The target is a DUF3293 domain-containing protein from Corallincola, a member of a family whose function is not known. The binder is a nanobody, a single antibody domain that makes most of its contacts through three loops, CDR1, CDR2 and CDR3. Residues are numbered sequentially along each chain shown, not by an antibody scheme.

Target sequence: MSDWDLYKQTCFLMAQPLAPELSFAVITAHNPQGDKVSDTYNRLLDYRLQQDIVRLNVPYRELWGSAPDLSHREKSWAVLADKSIMLTLARAYQQNAIYWVDANQLYLTPCLLKDQSEEHIGTFSQRVIVSA

Starting design: QVQLVESGGGLVQAGGSLRLSCAASGFTFPINVMHWYRQAPGKEREWVAAIRVRSGFTHYADSVKGRFTISRDNAKNTVYLQMNSLKPEDTAVYYCNVVHVPTEGELDHYWGQGTQVTVSA

A model of the two together, with the target as the first chain:
């Protein structure tokens, strides 16, 4: 199964749902280029990404991505910024792709994966699991 | 006390069908996602299917897509796995699973005792 196929299966774990009208990106700093790195390094990358998001001066919220089996979760951010800005940030963190949400419609948007095109993969709300 | 009780397993010929049930009780948190897993002798446990309890949204492992259907009955707090076109390689103990998704920290999995499914050639 390709990385692209795996990314299309994601679920989003978050403490509070977002309003259905919003547009935003979901981005992670973990595992640049899809290559697993240490937990310590992923925490450093996540800290740096959060600081870069703060500098954008836009609303943002933490969440986690996970495969449907919920075997683990990966720290991510929902960021209410323009898609082009978020793609520039994702390239700086060497990410293969980001998620884009436009009024509850969910897209997988390539970043380093140049041979892929943006794909509509359903609705964001259907993939949300509210944490408690 | 949290309990997951599976039932509906048995012996069936290849090409046949079975319906598994999982009754959930005693949870102190809302049940949002339920899974089915299976484990064949000498193999690692394998995820099979998931259902989002409120929306009904489902996911399936590639090995069972088109043959298995996960569903639920909210009134009975019960999840089902309809297994059609069964193959000998579907022989396994089938487990019901619920995951507690805390705001922070590790994900917690809760397991039933399992129900045996045996598919003869």
């Amino acid at each position: 199964m390709s990385d692209w196929d795996l990314y299309k299966q994601t679920c989003f774990l978050m403490a509070q749902p977002l309003a259905p009208e919003l547009s935003f990106a979901v981005i992670t700093a973990h595992n640049p280029q899809g290559d697993k790195v240490s937990d310590t390094y992923n925490r450093l990358l996540d800290y740096r990404l959060q600081q870069d998001i703060v500098r954008l001066n836009v609303p943002y919220r933490e969440l986690w991505g996970s495969a449907p089996d919920l075997s683990h979760r990966e720290k991510s951010w929902a960021v209410l910024a323009d898609k082009s800005i978020m793609l520039t940030l994702a390239r700086a963190y060497q990410q293969n792709a980001i998620y884009w949400v436009d009024a509850n419609q969910l897209y997988l948007t390539p970043c380093l994966l140049k041979d892929q095109s943006e794909e509509h993969i359903g609705t964001f709300s259907q993939r949300v699991i509210v944490s408690a | 006390q949290v309990q997951l009780v599976e039932s509906g397993g048995g012996l069936v010929q290849a090409g046949g069908s079975l319906r598994l049930s999982c009754a959930a009780s005693g949870f102190t948190f809302p049940i949002n996602v339920m899974h089915w897993y299976r484990q064949a002798p000498g193999k690692e446990r394998e995820w099979v299917a998931a259902i989002r309890v409120r929306s009904g949204f489902t996911h399936y492992a590639d090995s069972v897509k088109g043959r298995f259907t996960i569903s639920r009955d909210n009134a009975k707090n019960t999840v089902y796995l309809q297994m059609n076109s069964l193959k000998p390689e579907d022989t396994a103990v089938y487990y019901c699973n619920v995951v507690h998704v805390p705001t922070e920290g590790e994900l917690d999995h809760y397991w039933g005792q399992g129900t045996q499914v045996t598919v003869s050639a």

The structures, and every effect reported here, rest on how a structure prediction model scored the interface; nothing was measured in the laboratory.

In the starting model, all three loops met the target. In CDR1, Val33 lay against target Leu70 and Ile129. In CDR2, the side chain of Arg52 hydrogen-bonded to the backbone of target Gln126 and Val128, while His59 sat against Pro68. CDR3 contributed most. Val101 was packed among target Leu13, Ile129 and Ser131 and paired backbone to backbone with Ala132, and Leu107 covered Leu13, Leu70 and Arg73. This design was the first reference. Each mutant below was compared with the reference of its moment, which was replaced only when a mutant was predicted to do better.

## Glu104 to Gln

The predicted interaction between the target and the Glu104 to Gln variant was essentially unaffected, so the reference stayed as it was. Glu104, in CDR3, had made only slight contact with target Arg73. Gln104 hydrogen-bonded to target Glu62, lay against Trp64 and used its backbone to bond to Arg73. An uncharged side chain probably sits more easily beside acidic Glu62 than another acid would, yet the added contacts brought no predicted gain.

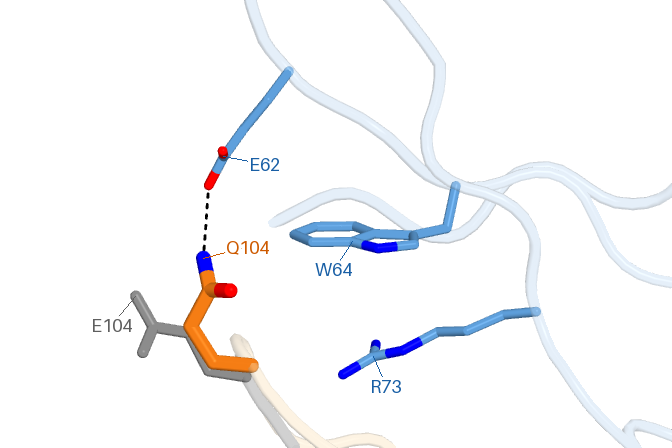
Glu104 to Gln, with the old side chain in gray, the new one in orange and target residues Glu62, Trp64 and Arg73 in blue. The close-ups each come from a single predicted structure, whose polar contacts are dashed; only those that persist from model to model count as bonds in the text.

## Pro102 to Thr

Pro102 to Thr was predicted to weaken binding greatly, and it was not carried forward. Pro102 sits in CDR3, where its backbone had hydrogen-bonded to target Arg73. The model could not place the mutant with confidence, so there were no new contacts to compare. Since Thr also has a backbone able to form such a bond, the old contact alone does not explain the loss.

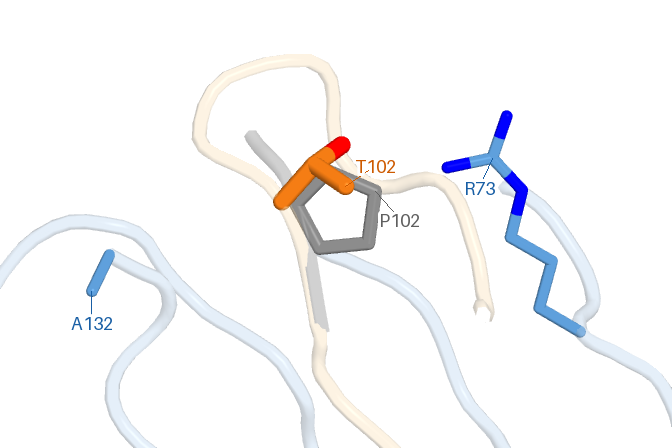
Pro102 to Thr, shown with target residues Arg73 and Ala132.

## His59 to Ile, Thr103 to Tyr, Gly105 to Ile

Introduced together into this binder, His59 to Ile, Thr103 to Tyr and Gly105 to Ile were predicted to be a large setback for binding, and the reference was kept. His59, in CDR2, had rested on target Pro68. In CDR3, Thr103 had paired with the backbone of Ala132, and Gly105 had bonded through its backbone to Arg73. All three new side chains are bulkier or greasier than the old, which may have disturbed the fit, but no reliable pose emerged and the changes cannot be judged separately.

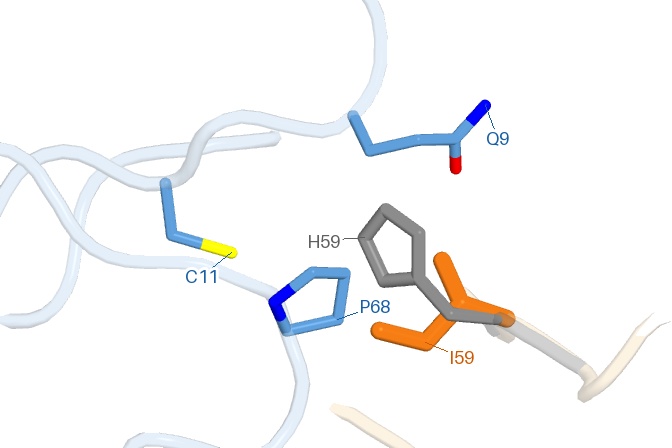
His59 to Ile, laid onto the earlier design's pose, with target residues Gln9, Cys11 and Pro68.

## Arg52 to His, His59 to Arg, His100 to Pro

The predicted interaction between the target and the variant carrying Arg52 to His, His59 to Arg and His100 to Pro suffered badly, so none was kept. Arg52 had reached the backbone of target Gln126 and Val128 and covered Arg127 and Ile129; His59 had touched Pro68, and His100, in CDR3, had only grazed Ala132. His is shorter than Arg and may not have spanned the same contacts. Without a dependable pose, the share of each change remains unknown.

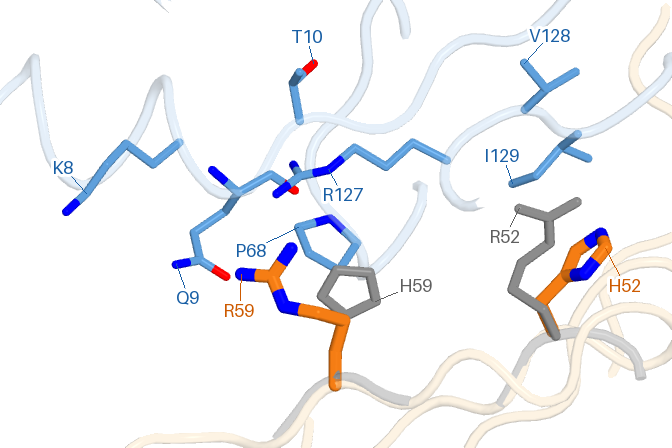
Arg52 to His and His59 to Arg, laid onto the earlier design's pose, with target residues Lys8, Gln9, Thr10, Pro68, Arg127, Val128 and Ile129.

## Val101 to Lys

Val101 to Lys was predicted to weaken binding greatly, leaving the reference in place. Val101, in CDR3, had been packed against target Leu13, Ile129 and Ser131, with its backbone paired to Ala132. Lys is long and positively charged, and such a side chain is probably poorly suited to a largely hydrophobic spot. The model gave no trustworthy pose for it.

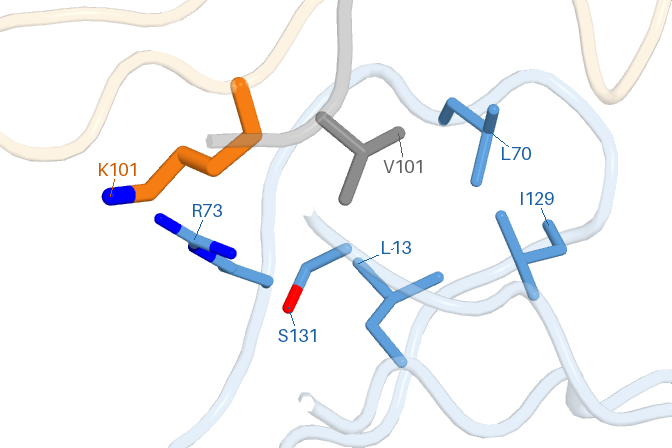
Val101 to Lys, laid onto the earlier design's pose, with target residues Leu13, Leu70, Arg73, Ile129 and Ser131.

## Arg52 to Ile, Glu104 to Gln, Gly105 to Thr

Introduced together into this binder, Arg52 to Ile, Glu104 to Gln and Gly105 to Thr were predicted to be a large improvement for binding, and this mutant became the reference. Ile52 gave up Arg52's hydrogen bonds but lay against target Cys11, Arg127 and Ile129, a plausible match of hydrophobic surfaces. The side chain of Gln104 now bonded to the backbone of Leu13 and Glu62 and packed against Met14, Ala15 and Trp64. Thr105 kept its backbone bond to Arg73 and added contact with Trp64. Nearby, Ser55 gained a side-chain bond to the backbone of Gln126, while Pro102 lost its bond to Arg73. Glu104 to Gln had changed little when tried alone, but the gain cannot be divided among the three.

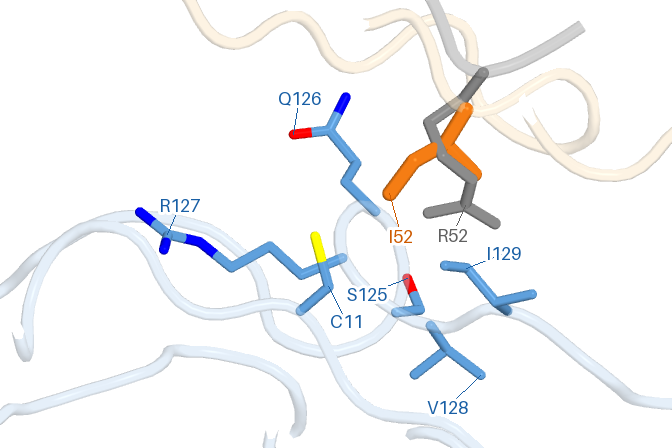
Arg52 to Ile, with target residues Cys11, Ser125, Gln126, Arg127, Val128 and Ile129.

## Ser55 to Ile

The predicted interaction between the target and the Ser55 to Ile variant suffered badly, and Ser55 was retained. In the reference, this CDR2 residue was packed against target Gln126 and hydrogen-bonded to its backbone. Ile is considerably larger than Ser, so crowding is a likely cause, though the mutant had no reliable pose to confirm it.

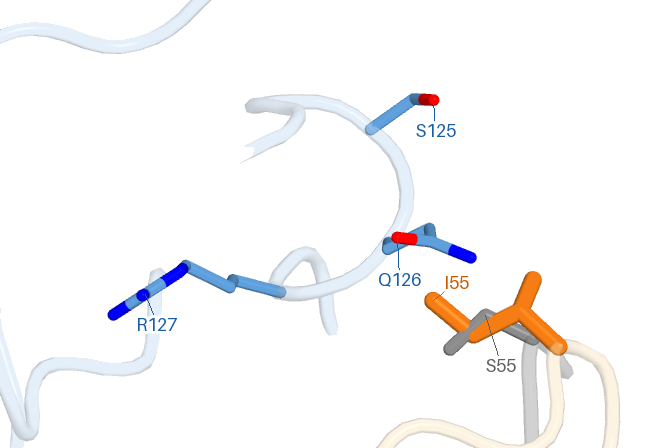
Ser55 to Ile, laid onto the earlier design's pose, with target residues Ser125, Gln126 and Arg127.

## Ile52 to Lys

Ile52 to Lys was predicted to weaken binding greatly, so Ile52 stayed in the reference. Lys52 still touched target Cys11 and Ile129 but no longer Arg127. Two neighbors also lost contacts, Val33 with Leu70 and Arg54 with Val130. A positive charge near Arg127 and against hydrophobic Ile129 was probably unfavorable.

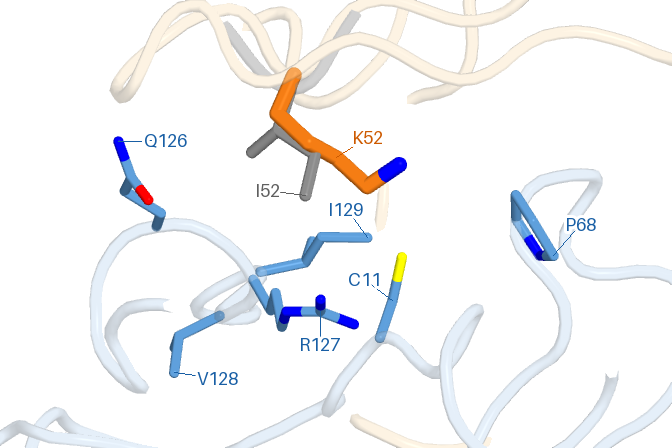
Ile52 to Lys, with target residues Cys11, Pro68, Gln126, Arg127, Val128 and Ile129.

## Leu107 to Glu

Introduced into this binder, Leu107 to Glu was predicted to be an improvement for binding, and it was carried into the reference. Leu107, in CDR3, had rested on target Leu70 and Arg73. Glu107 instead formed a salt bridge with Arg73, and the backbone of Gln104 regained a bond to the same residue. Val33 and His35 lost their contacts with Leu70. The pairing of opposite charges probably outweighed that lost packing.

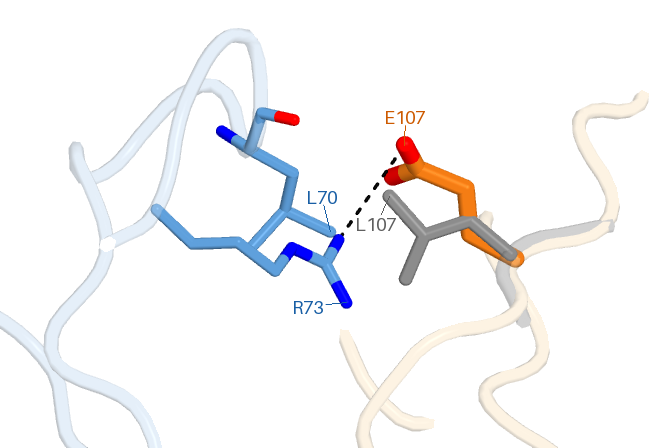
Leu107 to Glu, with target residues Leu70 and Arg73.

## Ser55 to Asn

The predicted interaction between the target and the Ser55 to Asn variant suffered badly, and the reference was unchanged. Asn55 kept the side-chain bond to the backbone of target Gln126 and added one to that of Ser125. Elsewhere, Asn32 and Val101 lost their contacts with Ile129. Asn is larger than Ser, and making room for it may have shifted these neighbors; more hydrogen bonds at position 55 did not mean a better prediction.

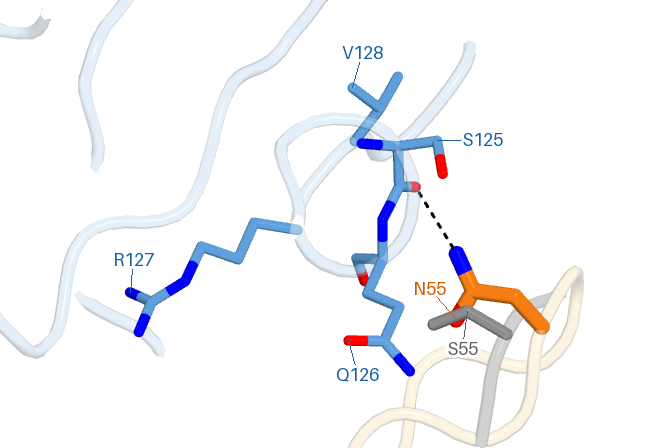
Ser55 to Asn, with target residues Ser125, Gln126, Arg127 and Val128.

## Pro30 to Leu, Ile52 to Gln, Pro102 to Tyr

Pro30 to Leu, Ile52 to Gln and Pro102 to Tyr together were predicted to weaken binding greatly, and none was kept. Gln52 gained a side-chain bond to the backbone of target Arg127 but lost contact with Cys11. Leu30, in CDR1, had no lasting contact, and Tyr102 touched Ser131 and Ala132 as lightly as Pro102 had. Polar Gln may suit the hydrophobic surroundings of position 52 less well than Ile, but the three changes were not separated.

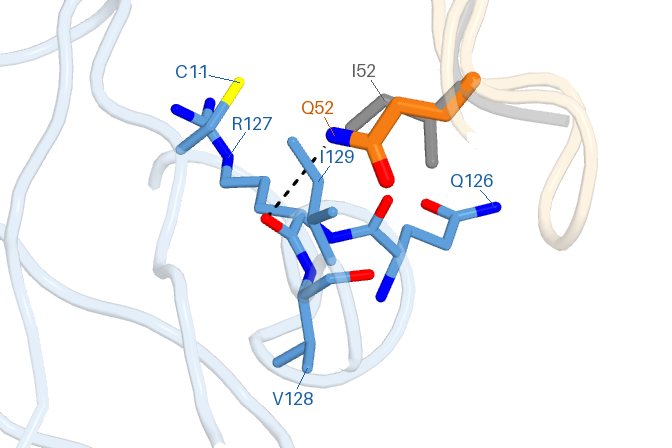
Ile52 to Gln, with target residues Cys11, Gln126, Arg127, Val128 and Ile129.

## Asn32 to Met, Phe57 to Asn, Glu106 to Asp

Introduced together into this binder, Asn32 to Met, Phe57 to Asn and Glu106 to Asp were predicted to be a large setback for binding, so the reference stood. Asn32, in CDR1, had lain against target Ile129 and bonded through its side chain to the backbone of Val130. Phe57, in CDR2, had covered Gln126 and Arg127, while Glu106, in CDR3, was only near Arg73. Met cannot replace Asn's hydrogen bond, and Asn offers less surface than Phe, so either loss may have contributed. No dependable pose was available to settle it.

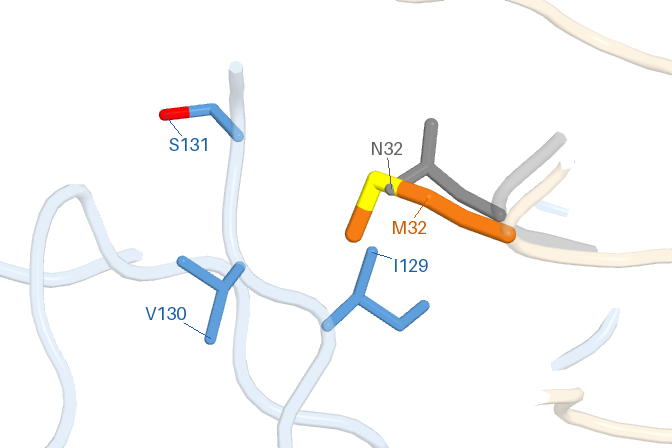
Asn32 to Met, laid onto the earlier design's pose, with target residues Ile129, Val130 and Ser131.

## Val33 to Thr

The predicted interaction between the target and the Val33 to Thr variant benefited, and Thr33 entered the reference. Thr is close to Val in size and kept the contact with target Ile129. Around it, the side chain of His59 gained a bond to the backbone of Gln9, while that of His35 lost one to the backbone of Pro68. With one bond gained and one lost, the contacts do not clearly explain the improvement.

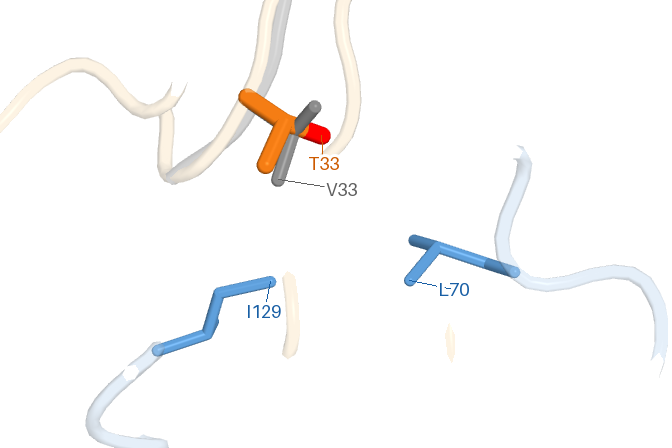
Val33 to Thr, with target residues Leu70 and Ile129.

## Thr103 to Val

Thr103 to Val was predicted to weaken binding greatly, and Thr103 was kept. In the reference, this CDR3 residue only brushed target Ser131. Val103 lay against Ala132, but Gln104 next to it lost its bonds to Leu13 and Arg73 and its contact with Met14. Val is similar in size to Thr but less polar; the damage probably came through Gln104 more than through position 103 itself.

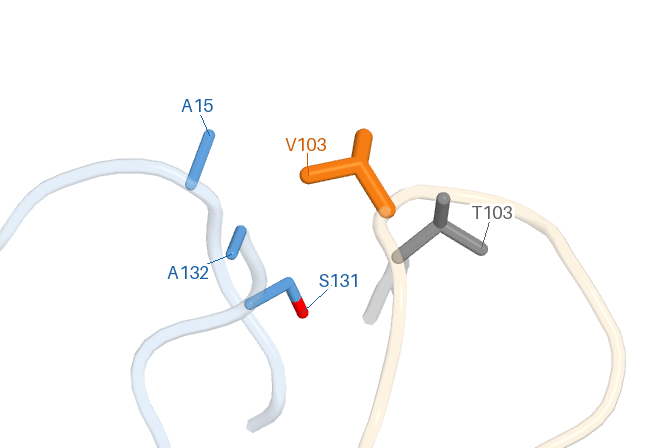
Thr103 to Val, with target residues Ala15, Ser131 and Ala132.

## Pro30 to Arg

Introduced into this binder, Pro30 to Arg was predicted to be a neutral change for binding, and the reference was not replaced. Pro30 had barely met target Ala132, whereas the side chain of Arg30 bonded to the backbone of Val130. The contacts do not show why this extra bond brought no predicted benefit.

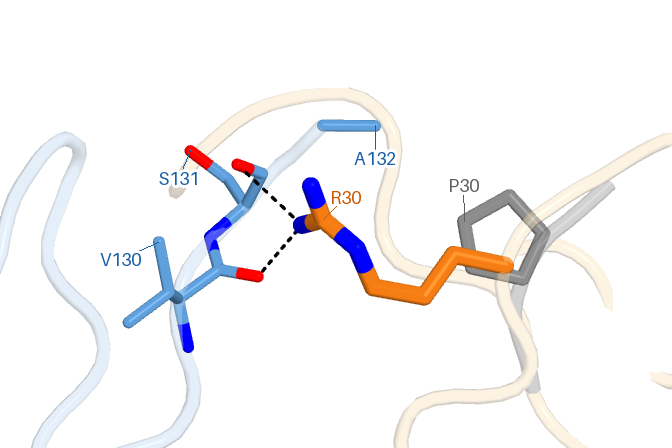
Pro30 to Arg, with target residues Val130, Ser131 and Ala132.

## Ser55 to Leu

The predicted interaction between the target and the Ser55 to Leu variant suffered badly, and Ser55 remained. The Ser side chain had bonded to the backbone of target Gln126. Leu, like Ile and Asn before it, is larger than Ser, so limited space is again the likeliest reason, although the model offered no confident placement.

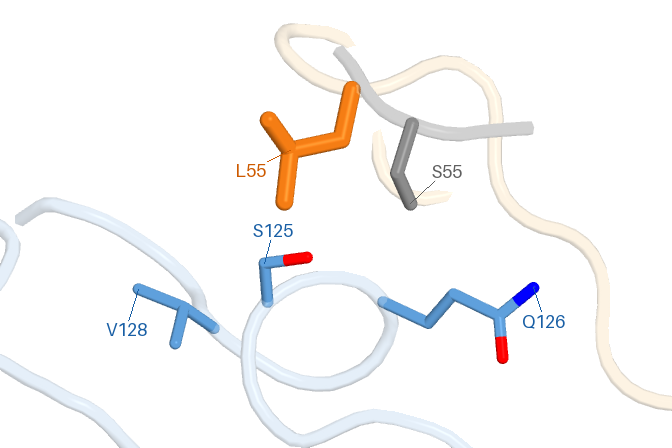
Ser55 to Leu, with target residues Ser125, Gln126 and Val128.

## The best design and its lessons

The best design was the reference after Val33 to Thr. It differs from the start by Val33 to Thr, Arg52 to Ile, Glu104 to Gln, Gly105 to Thr and Leu107 to Glu, and its predicted binding is far better.

Final design: QVQLVESGGGLVQAGGSLRLSCAASGFTFPINTMHWYRQAPGKEREWVAAIIVRSGFTHYADSVKGRFTISRDNAKNTVYLQMNSLKPEDTAVYYCNVVHVPTQTEEDHYWGQGTQVTVSA

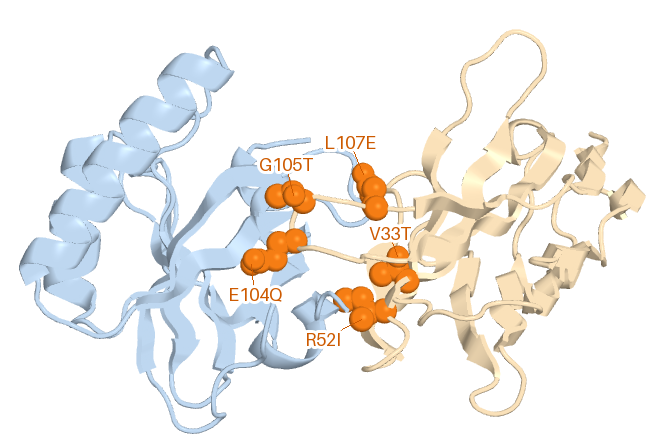
The whole final complex, with the target in pale blue, the binder in pale orange and the side chains that differ from the start as orange spheres.

The predictions favor a binder that matches each part of this target with a different kind of side chain. Around target Ile129, they favor modest, mostly hydrophobic residues: Val101, Ile52 and Thr33. Lys was predicted to be much worse at both 101 and 52. Gln and His at 52 appeared only in groups that did poorly, so the case against them is weaker.

Beside target Gln126, position 55 calls for a small side chain. Ser was favored over Ile, Asn and Leu, and Asn fell short even with its hydrogen bonds intact. Phe57 and Asn32 also line this side of the interface, but they were changed only together, so their individual importance is unproven.

At target Arg73, an acidic residue is favored at position 107, where Glu forms a salt bridge. Gln104 and Thr105 fill the neighboring surface around Trp64, though the large gain that arrived with them was shared with Ile52. Thr103 and Pro102 are best left alone: each touches the target lightly in the final model, yet single changes there were predicted to be costly. Position 30 appears more tolerant, at least of Arg.

The broader lesson is to avoid bulk at position 55 and positive charge at 52 and 101, and not to judge a change by its count of hydrogen bonds. Arg30 and Asn55 both added one, and neither was predicted to help.